Designing a minibinder against a TonB family protein

An exposed strand edge beside a nonpolar patch poses a double chemical problem: a binder has to satisfy backbone hydrogen-bonding groups while covering hydrocarbon surface, with charged side chains close by. Here that site belongs to a TonB family protein from Oxalobacteraceae, and the binder is a 63-residue miniprotein. All structures are computed models, and all binding outcomes are predictions drawn from them rather than measurements.

Target sequence: MFRHSSARKAALGFALACAMAGCAPLSGAQHDAGGVTQKALLDFNSCAKPMYPESDLRERHQGTVALDFKVGQDGKVTASKVQHSSGFAGLDEAARVALEKCSFKPALKDGQPVEAWTVVQYVWTLG

Starting binder sequence: MEIYTFEEIKEILLKKGKDYLIPEVILKRPDGTERIISAFLDEDGKFIEIFDIQLEKWESYKL

The two are predicted to dock like this:
């Protein structure tokens, strides 16, 4: 009967220890380092250039806005906010609204799409 | 990955036209710095739109 075979288990168990200690398949486990986390990245081809707000254009306002985007697993923006203002609220809002319509390559964790925040900078310039 | 100067990027986009995207190339700047960028020609043909992939920064350059 299977439960009465415990003597075989005890006798055979010790012979395996020396084979396992020398074979170090540990190096094989380190090959899984290919699971590197990658940030979400703007899909530039999917974007339309933001329209210059008329009052900011007239007043010749320029500057760089940094925007936070929460990018879902499908590459769509689910939340957005101004991280660092250009100095002009109209420029900040125009860039935020326009760029949140872009698609992104989603963030990857060990090769799997995950929801994550990323930053995009937009430079408002008249040339 | 291809390495271009800004003038070479401009030449490519002007030749290819407004519907062409340069997907990922190295832009070599005069100070010797290199950036991985994507670029396209603005619909009006007045600007080159550049996205620096490493800085995640969108800049427009007037022609």
């Amino acid at each position: 009967m299977f439960r009465h075979s415990s003597a075989r288990k005890a006798a055979l168990g010790f012979a395996l220890a020396c084979a396992m200690a020398g074979c170090a398949p540990l190096s094989g486990a380190q090959h899984d380092a290919g699971g590197v986390t990658q940030k979400a990245l703007l899909d530039f081809n999917s974007c339309a250039k933001p329209m210059y707000p008329e009052s900011d254009l007239r007043e010749r306002h320029q500057g760089t806005v940094a925007l936070d985007f929460k990018v879902g697993q499908d590459g769509k923006v689910t939340a957005s906010k101004v991280q660092h203002s250009s100095g002009f609220a109209g420029l900040d809002e125009a860039a935020r609204v326009a760029l949140e319509k872009c698609s992104f390559k989603p963030a990857l964790k060990d090769g799997q799409p995950v929801e994550a925040w990323t930053v995009v900078q937009y430079v408002w310039t008249l040339g | 990955m291809e390495i271009y100067t800004f003038e070479e990027i401009k030449e490519i986009l002007l030749k290819k036209g407004k519907d062409y995207l340069i997907p990922e190339v190295i832009l070599k700047r005069p100070d010797g710095t290199e950036r991985i960028i994507s670029a396209f020609l603005d619909e009006d043909g007045k600007f080159i739109e550049i996205f620096d992939i490493q800085l995640e920064k969108w800049e427009s350059y007037k022609l």

In the starting model, the binder's fourth strand pairs with the target backbone at Gln121 and Val123, while its second and third strands cover target Phe44. Each variant is compared with the parent sequence, meaning the best design so far.

Serine 38 to proline: a far worse predicted binder. Ser38, in the binder's second strand, only grazes target Phe44, yet the variant has no reliable docked position. Proline lacks an amide hydrogen and restricts the backbone, so it probably distorts the sheet.

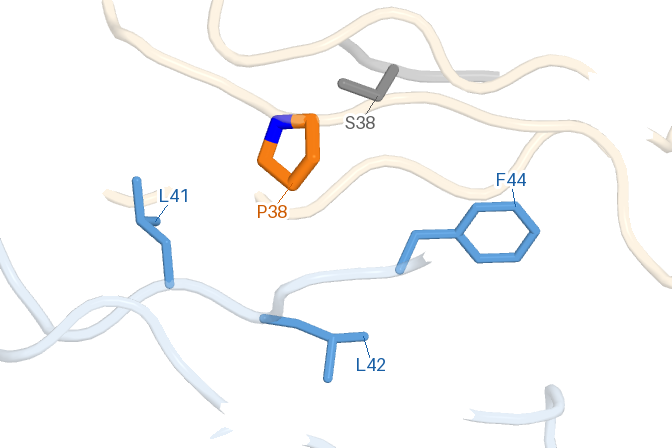
Serine 38 to proline, with the old side chain in gray, the new in orange, and target Leu41, Leu42 and Phe44 in blue. The close-ups each come from a single predicted structure, whose polar contacts are dashed; the discussion ignores those that don't recur across predictions.

Bearing the substitutions glutamate 49 to aspartate and lysine 57 to leucine, the binder is predicted to bind far less strongly. In the parent, third-strand Glu49 touches target Phe44 and forms a salt bridge with target Lys49, while fourth-strand Lys57 lies against target Gln121 and Val123. No convincing complex emerges, and either the shorter acid or the branched leucine could be responsible.

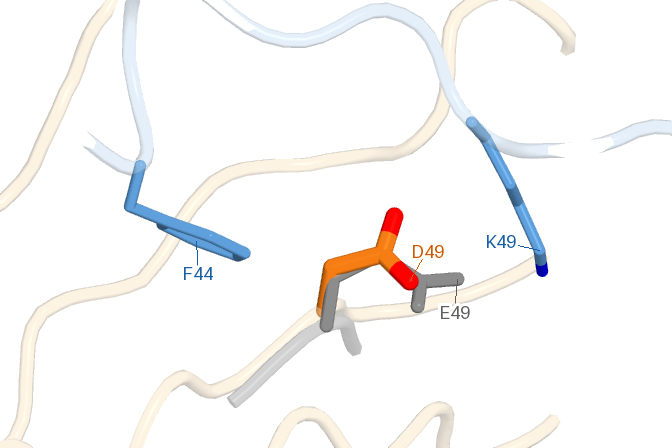
Glutamate 49 to aspartate, beside target Phe44 and Lys49.

In the tryptophan 58 to phenylalanine variant, predicted recognition of the target is far poorer than in the parent sequence. From the binder's fourth strand, Trp58 nestles among target Phe44, Cys47, Ala48, Lys49, Pro50, Leu99 and Tyr122, and its backbone pairs with target Gln121 and Val123. The variant cannot be placed with confidence, perhaps because a single ring fills too little of this pocket.

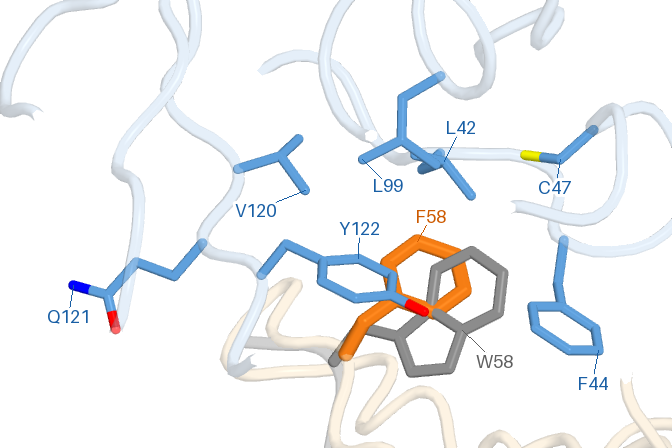
Tryptophan 58 to phenylalanine, among target Phe44, Cys47, Leu99 and Tyr122.

With phenylalanine 51 changed to tyrosine, the binder is now expected to bind far less readily. Phe51, in its third strand, rests on target Leu42 and Phe44. The added hydroxyl may be costly to bury against these nonpolar groups, though the variant's placement is too uncertain to show this.

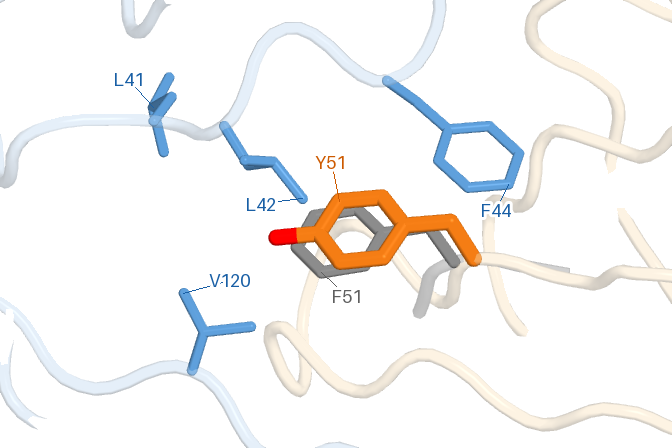
Phenylalanine 51 to tyrosine, near target Leu41, Leu42, Phe44 and Val120.

Glutamate 56 to phenylalanine: a much worse binder in the prediction. Binder Glu56, in the fourth strand, forms a salt bridge with target Lys39, a hydrogen bond with Thr118 and a backbone pairing with Gln121. A phenyl ring can replace neither side-chain interaction, which may be why no dependable complex is found.

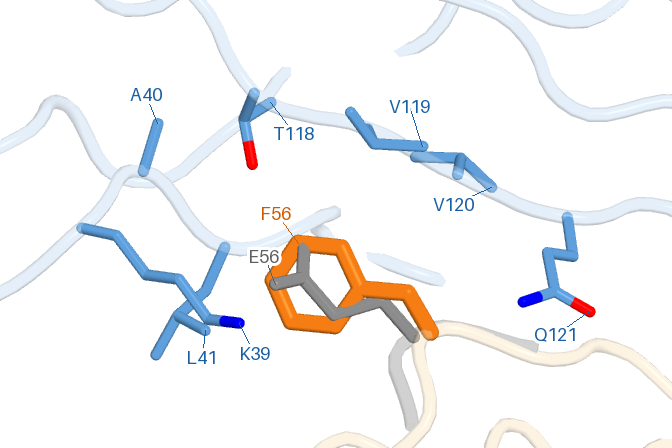
Glutamate 56 to phenylalanine, near target Lys39, Leu41, Thr118 and Gln121.

Bearing lysine 57 to isoleucine and tryptophan 58 to arginine, the binder is predicted to bind much less strongly. These fourth-strand neighbors originally cover target Gln121 and Val123 and fill the pocket by target Leu99, respectively. The variant has no well-defined binding mode. A charge in that largely nonpolar pocket is a plausible cause, but the isoleucine may contribute.

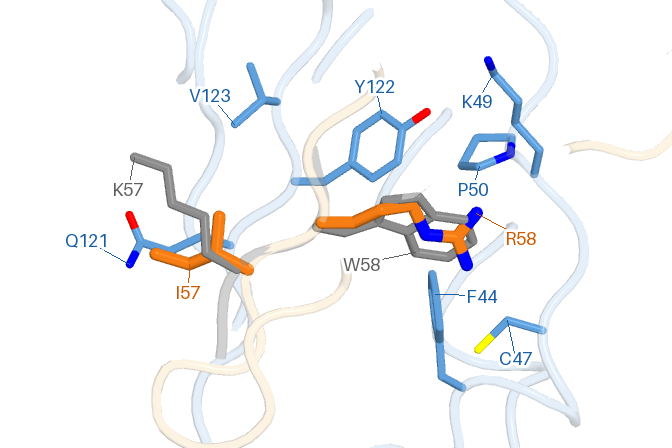
Lysine 57 to isoleucine and tryptophan 58 to arginine, overlaid on the parent's pose near target Phe44, Pro50, Gln121, Tyr122 and Val123.

In the tryptophan 58 to tyrosine variant, computed recognition is far poorer than in the parent sequence. Tyrosine offers the pocket between target Phe44 and Tyr122 both a ring and a polar group, but the docking is again unresolved. Together with the phenylalanine result, this suggests that the size and shape of the indole matter beyond aromaticity.

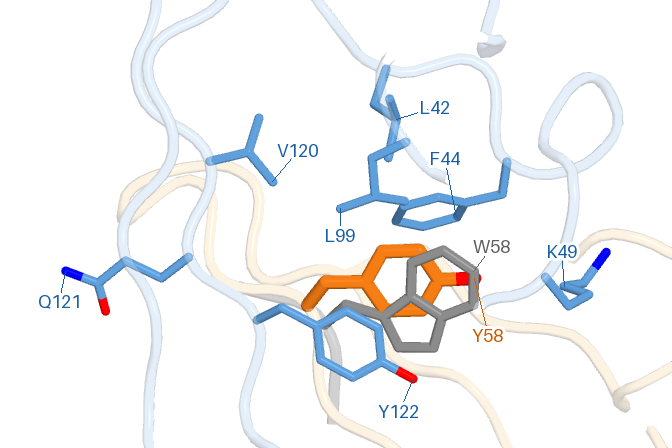
Tryptophan 58 to tyrosine, among target Phe44, Lys49, Leu99 and Tyr122.

With phenylalanine 51 changed to serine, the binder is expected to engage the target far less readily. Serine removes the ring that covers target Leu42 and Phe44, and no trustworthy arrangement remains. Since tyrosine also does poorly, the position seems to need bulk that is wholly nonpolar.

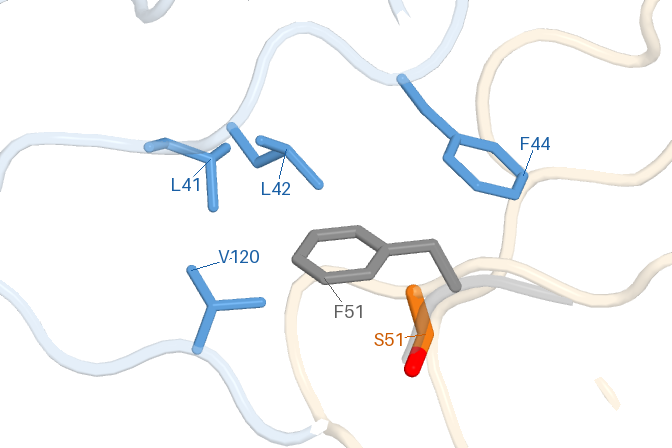
Phenylalanine 51 to serine, overlaid on the parent's pose near target Leu41, Leu42, Phe44 and Val120.

Glutamate 56 to glutamine: a better predicted binder. The residue gives up its salt bridge with target Lys39 and hydrogen bond with Thr118, but keeps its backbone pairing with Gln121. It now lies against target Leu41 and hydrogen bonds to the backbone of target Leu42. An amide donates as well as accepts hydrogen bonds, which probably suits exposed backbone better than a carboxylate or phenyl ring does. Elsewhere, binder Asp42 gains a salt bridge with target Lys49, and binder Ile53 leaves target Leu41. This variant replaces the starting design as the parent sequence.

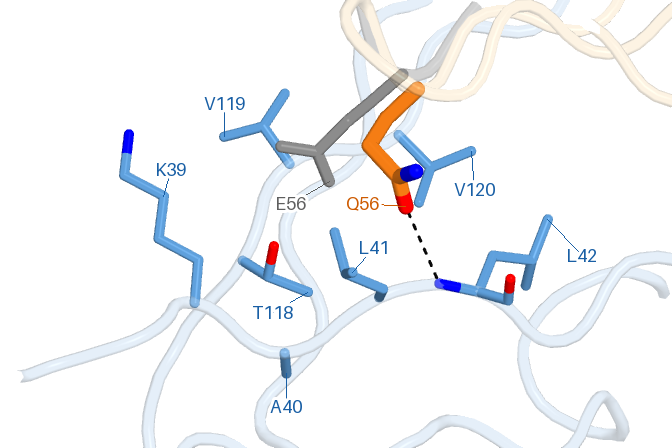
Glutamate 56 to glutamine, near target Lys39, Leu41, Leu42 and Thr118.

Bearing the glutamate 49 to tyrosine substitution, the binder is predicted to bind far less strongly. The tyrosine meets target Pro50 and Tyr122 and hydrogen bonds to the target backbone at Pro50 and Tyr52. Target Lys49 picks up contacts with binder Lys18, Phe40 and Leu41, but loses its salt bridges with binder Glu49 and Asp42 and its contact with Trp58. The new interactions apparently cannot make up for the lost charge pairing.

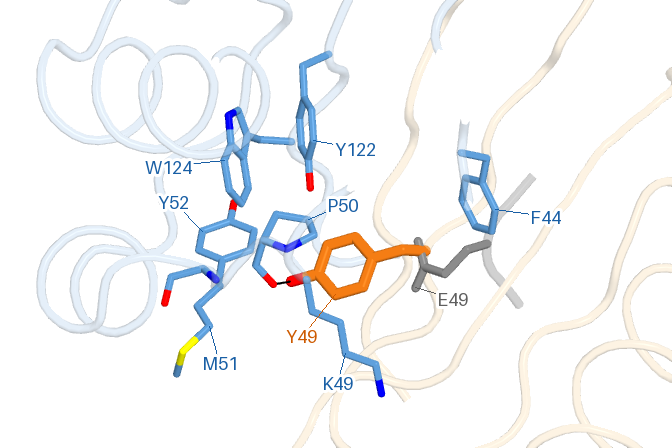
Glutamate 49 to tyrosine, near target Lys49, Pro50, Tyr52 and Tyr122.

In the glutamate 24 to tryptophan variant, predicted recognition is poorer than in the parent sequence. Glu24, in a binder loop, only brushes target Lys105, and tryptophan finds no lasting partner on the target. Binder Ile53 regains target Leu41, so the contacts do not explain the decline.

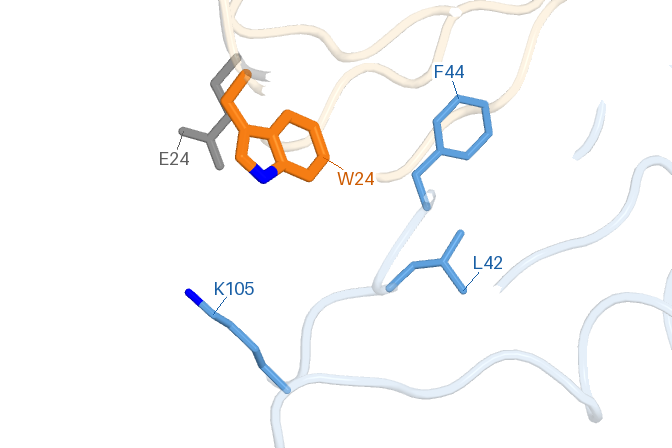
Glutamate 24 to tryptophan, with target Leu42, Phe44 and Lys105.

With alanine 39 changed to phenylalanine and glutamine 56 to leucine, the binder is expected to bind much less readily. Its second-strand Ala39 scarcely reaches target Phe44, whereas Gln56 hydrogen bonds to the backbone of target Leu42. No credible complex results. Leucine's side chain cannot make that bond, and the new ring may crowd its surroundings, but the effects cannot be separated.

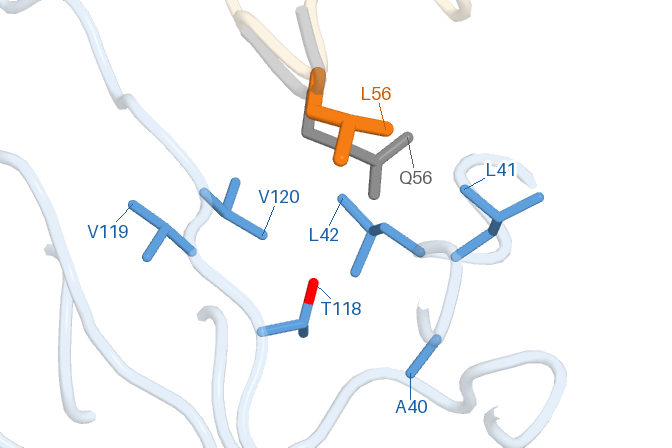
Glutamine 56 to leucine, near target Ala40, Leu41, Leu42 and Thr118.

Glutamate 49 to glutamine with lysine 62 to tyrosine: a far worse predicted binder. Neutral Gln49 loses the salt bridge with target Lys49 and merely skims target Phe44 and Tyr122. Binder Asp42 and Trp58 also let go of that lysine, although Phe40 now meets it. In the fourth strand, Lys62 rests on target Gly127, while Tyr62 only brushes target Leu126 and Gly127. Lost charge pairing is a likely factor, though this variant does not isolate it.

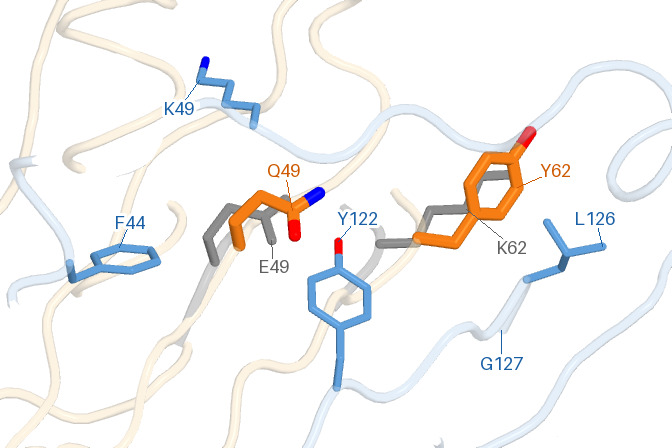
Glutamate 49 to glutamine and lysine 62 to tyrosine, with target Phe44, Lys49, Tyr122, Leu126 and Gly127.

Bearing serine 38 to lysine and lysine 57 to leucine, the binder has a far weaker predicted hold on the target. Lys38 makes fuller contact with target Phe44 than serine does, but Leu57 keeps only target Gln121 and loses Val123. Binder Leu21 also parts from target Asn45, and binder Asp42 from target Lys49. Either substitution could drive these losses.

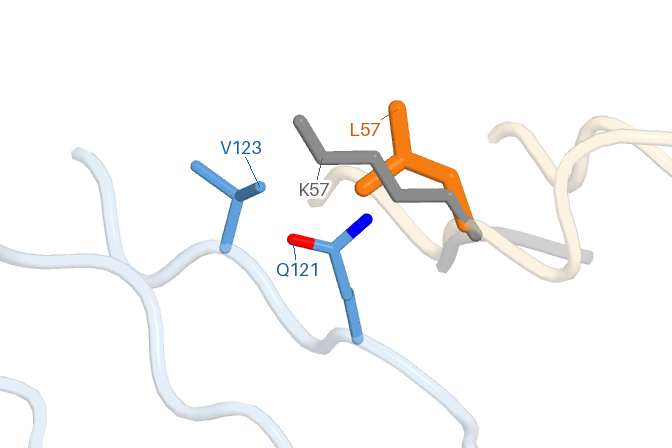
Lysine 57 to leucine by target Gln121 and Val123, with the parent overlaid on the variant's pose.

In the glutamate 49 to aspartate variant, modeled recognition is poorer than in the parent sequence. Asp49 still touches target Lys49 but forms no salt bridge, probably because it is a methylene shorter. Binder Asp42, Phe47 and Trp58 gain packing against target Lys49, Tyr52 and Leu42, respectively, while binder Leu21 loses target Asn45 and Trp58 loses target Pro50. The setback is smaller than with tyrosine, suggesting that both charge and reach count.

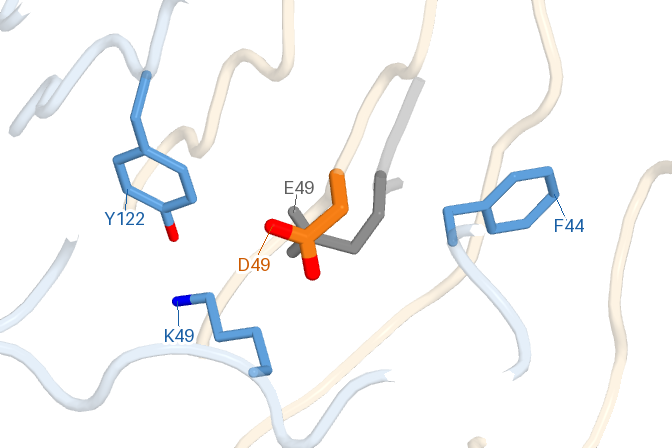
Glutamate 49 to aspartate, near target Phe44, Lys49 and Tyr122.

With lysine 57 changed to histidine, the binder is now expected to bind far less readily. His57 stays against target Gln121 but misses Val123. Binder Glu49 also loses its packing and salt bridge with target Lys49, and binder Leu21 leaves target Asn45. Lysine's long, flexible chain may span the target strand in a way that helps seat the whole binder.

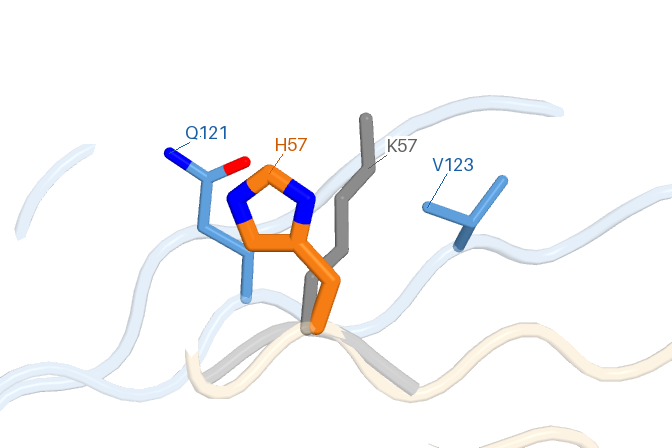
Lysine 57 to histidine, beside target Gln121 and Val123.

Leucine 21 to isoleucine with phenylalanine 51 to lysine: a much worse predicted binder. Loop residue Leu21 covers target Phe44 and Asn45, whereas Ile21 makes no consistent contact. Lys51 touches target Phe44 and hydrogen bonds to its backbone, but gives up target Leu42. Binder Phe40 also loses target Phe44, and Trp58 loses target Pro50. New contacts from binder Asp42, Phe47 and Gln56 appear not to offset the thinner nonpolar cover, to which both substitutions may contribute.

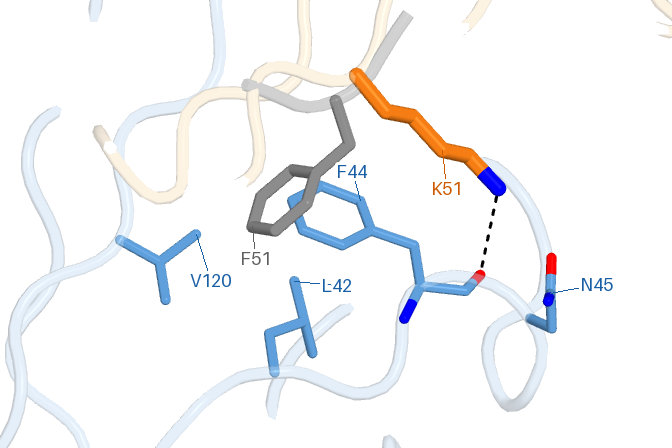
Phenylalanine 51 to lysine, near target Leu42, Phe44, Asn45 and Val120.

Bearing glutamate 24 to lysine and glutamate 59 to aspartate, the binder is predicted to bind more strongly. Lys24 loses glutamate's glancing contact with target Lys105, and fourth-strand Asp59 lies against target Val123 just as Glu59 does. The visible gain is at binder Gln56, which adds hydrogen bonds to target Thr118 and to the target backbone at Ala40 and Val119. Local contacts do not explain this shift, and neither substitution can be credited alone. Both are kept.

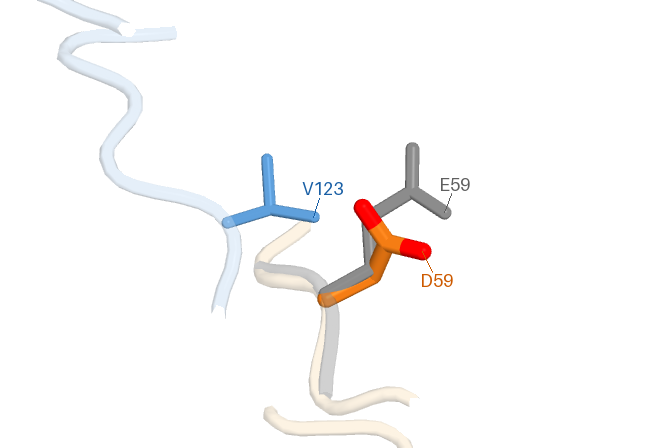
Glutamate 59 to aspartate by target Val123, with the parent overlaid on the variant's pose.

The best design overall combines glutamate 24 to lysine, glutamate 56 to glutamine and glutamate 59 to aspartate. It is predicted to bind far better than the starting design, with a confidently modeled interface.

Final binder sequence: MEIYTFEEIKEILLKKGKDYLIPKVILKRPDGTERIISAFLDEDGKFIEIFDIQLQKWDSYKL

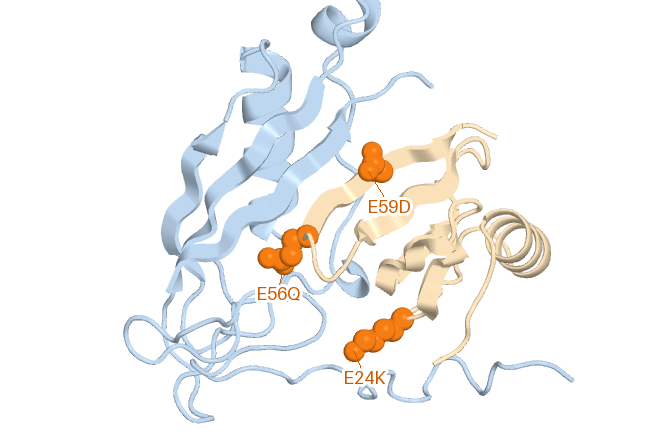
The final complex, with the target in pale blue, the binder in pale orange and the side chains that differ from the start as orange spheres.

Against this target, the predictions favor a binder strand paired with the backbone of target Gln121 and Val123. That strand does best with tryptophan at 58 to fill the pocket, glutamine at 56 to hydrogen bond with exposed backbone, and the long chain of lysine at 57. Beside it, they favor nonpolar cover for target Phe44 from binder Leu21, Phe40 and Phe51, with Phe51 also reaching target Leu42. Target Lys49 is best met by acids, namely binder Asp42 and a full-length glutamate at 49. Binder Lys24 and Asp59 are favored as a pair, for unclear reasons.

The predictions argue against smaller rings at binder position 58, polar groups at 51, a neutral or shortened side chain at 49, phenylalanine at 56, histidine at 57 and proline at 38. New contacts elsewhere are not expected to repay the loss of the salt bridges to target Lys49 or of the nonpolar cover around target Phe44.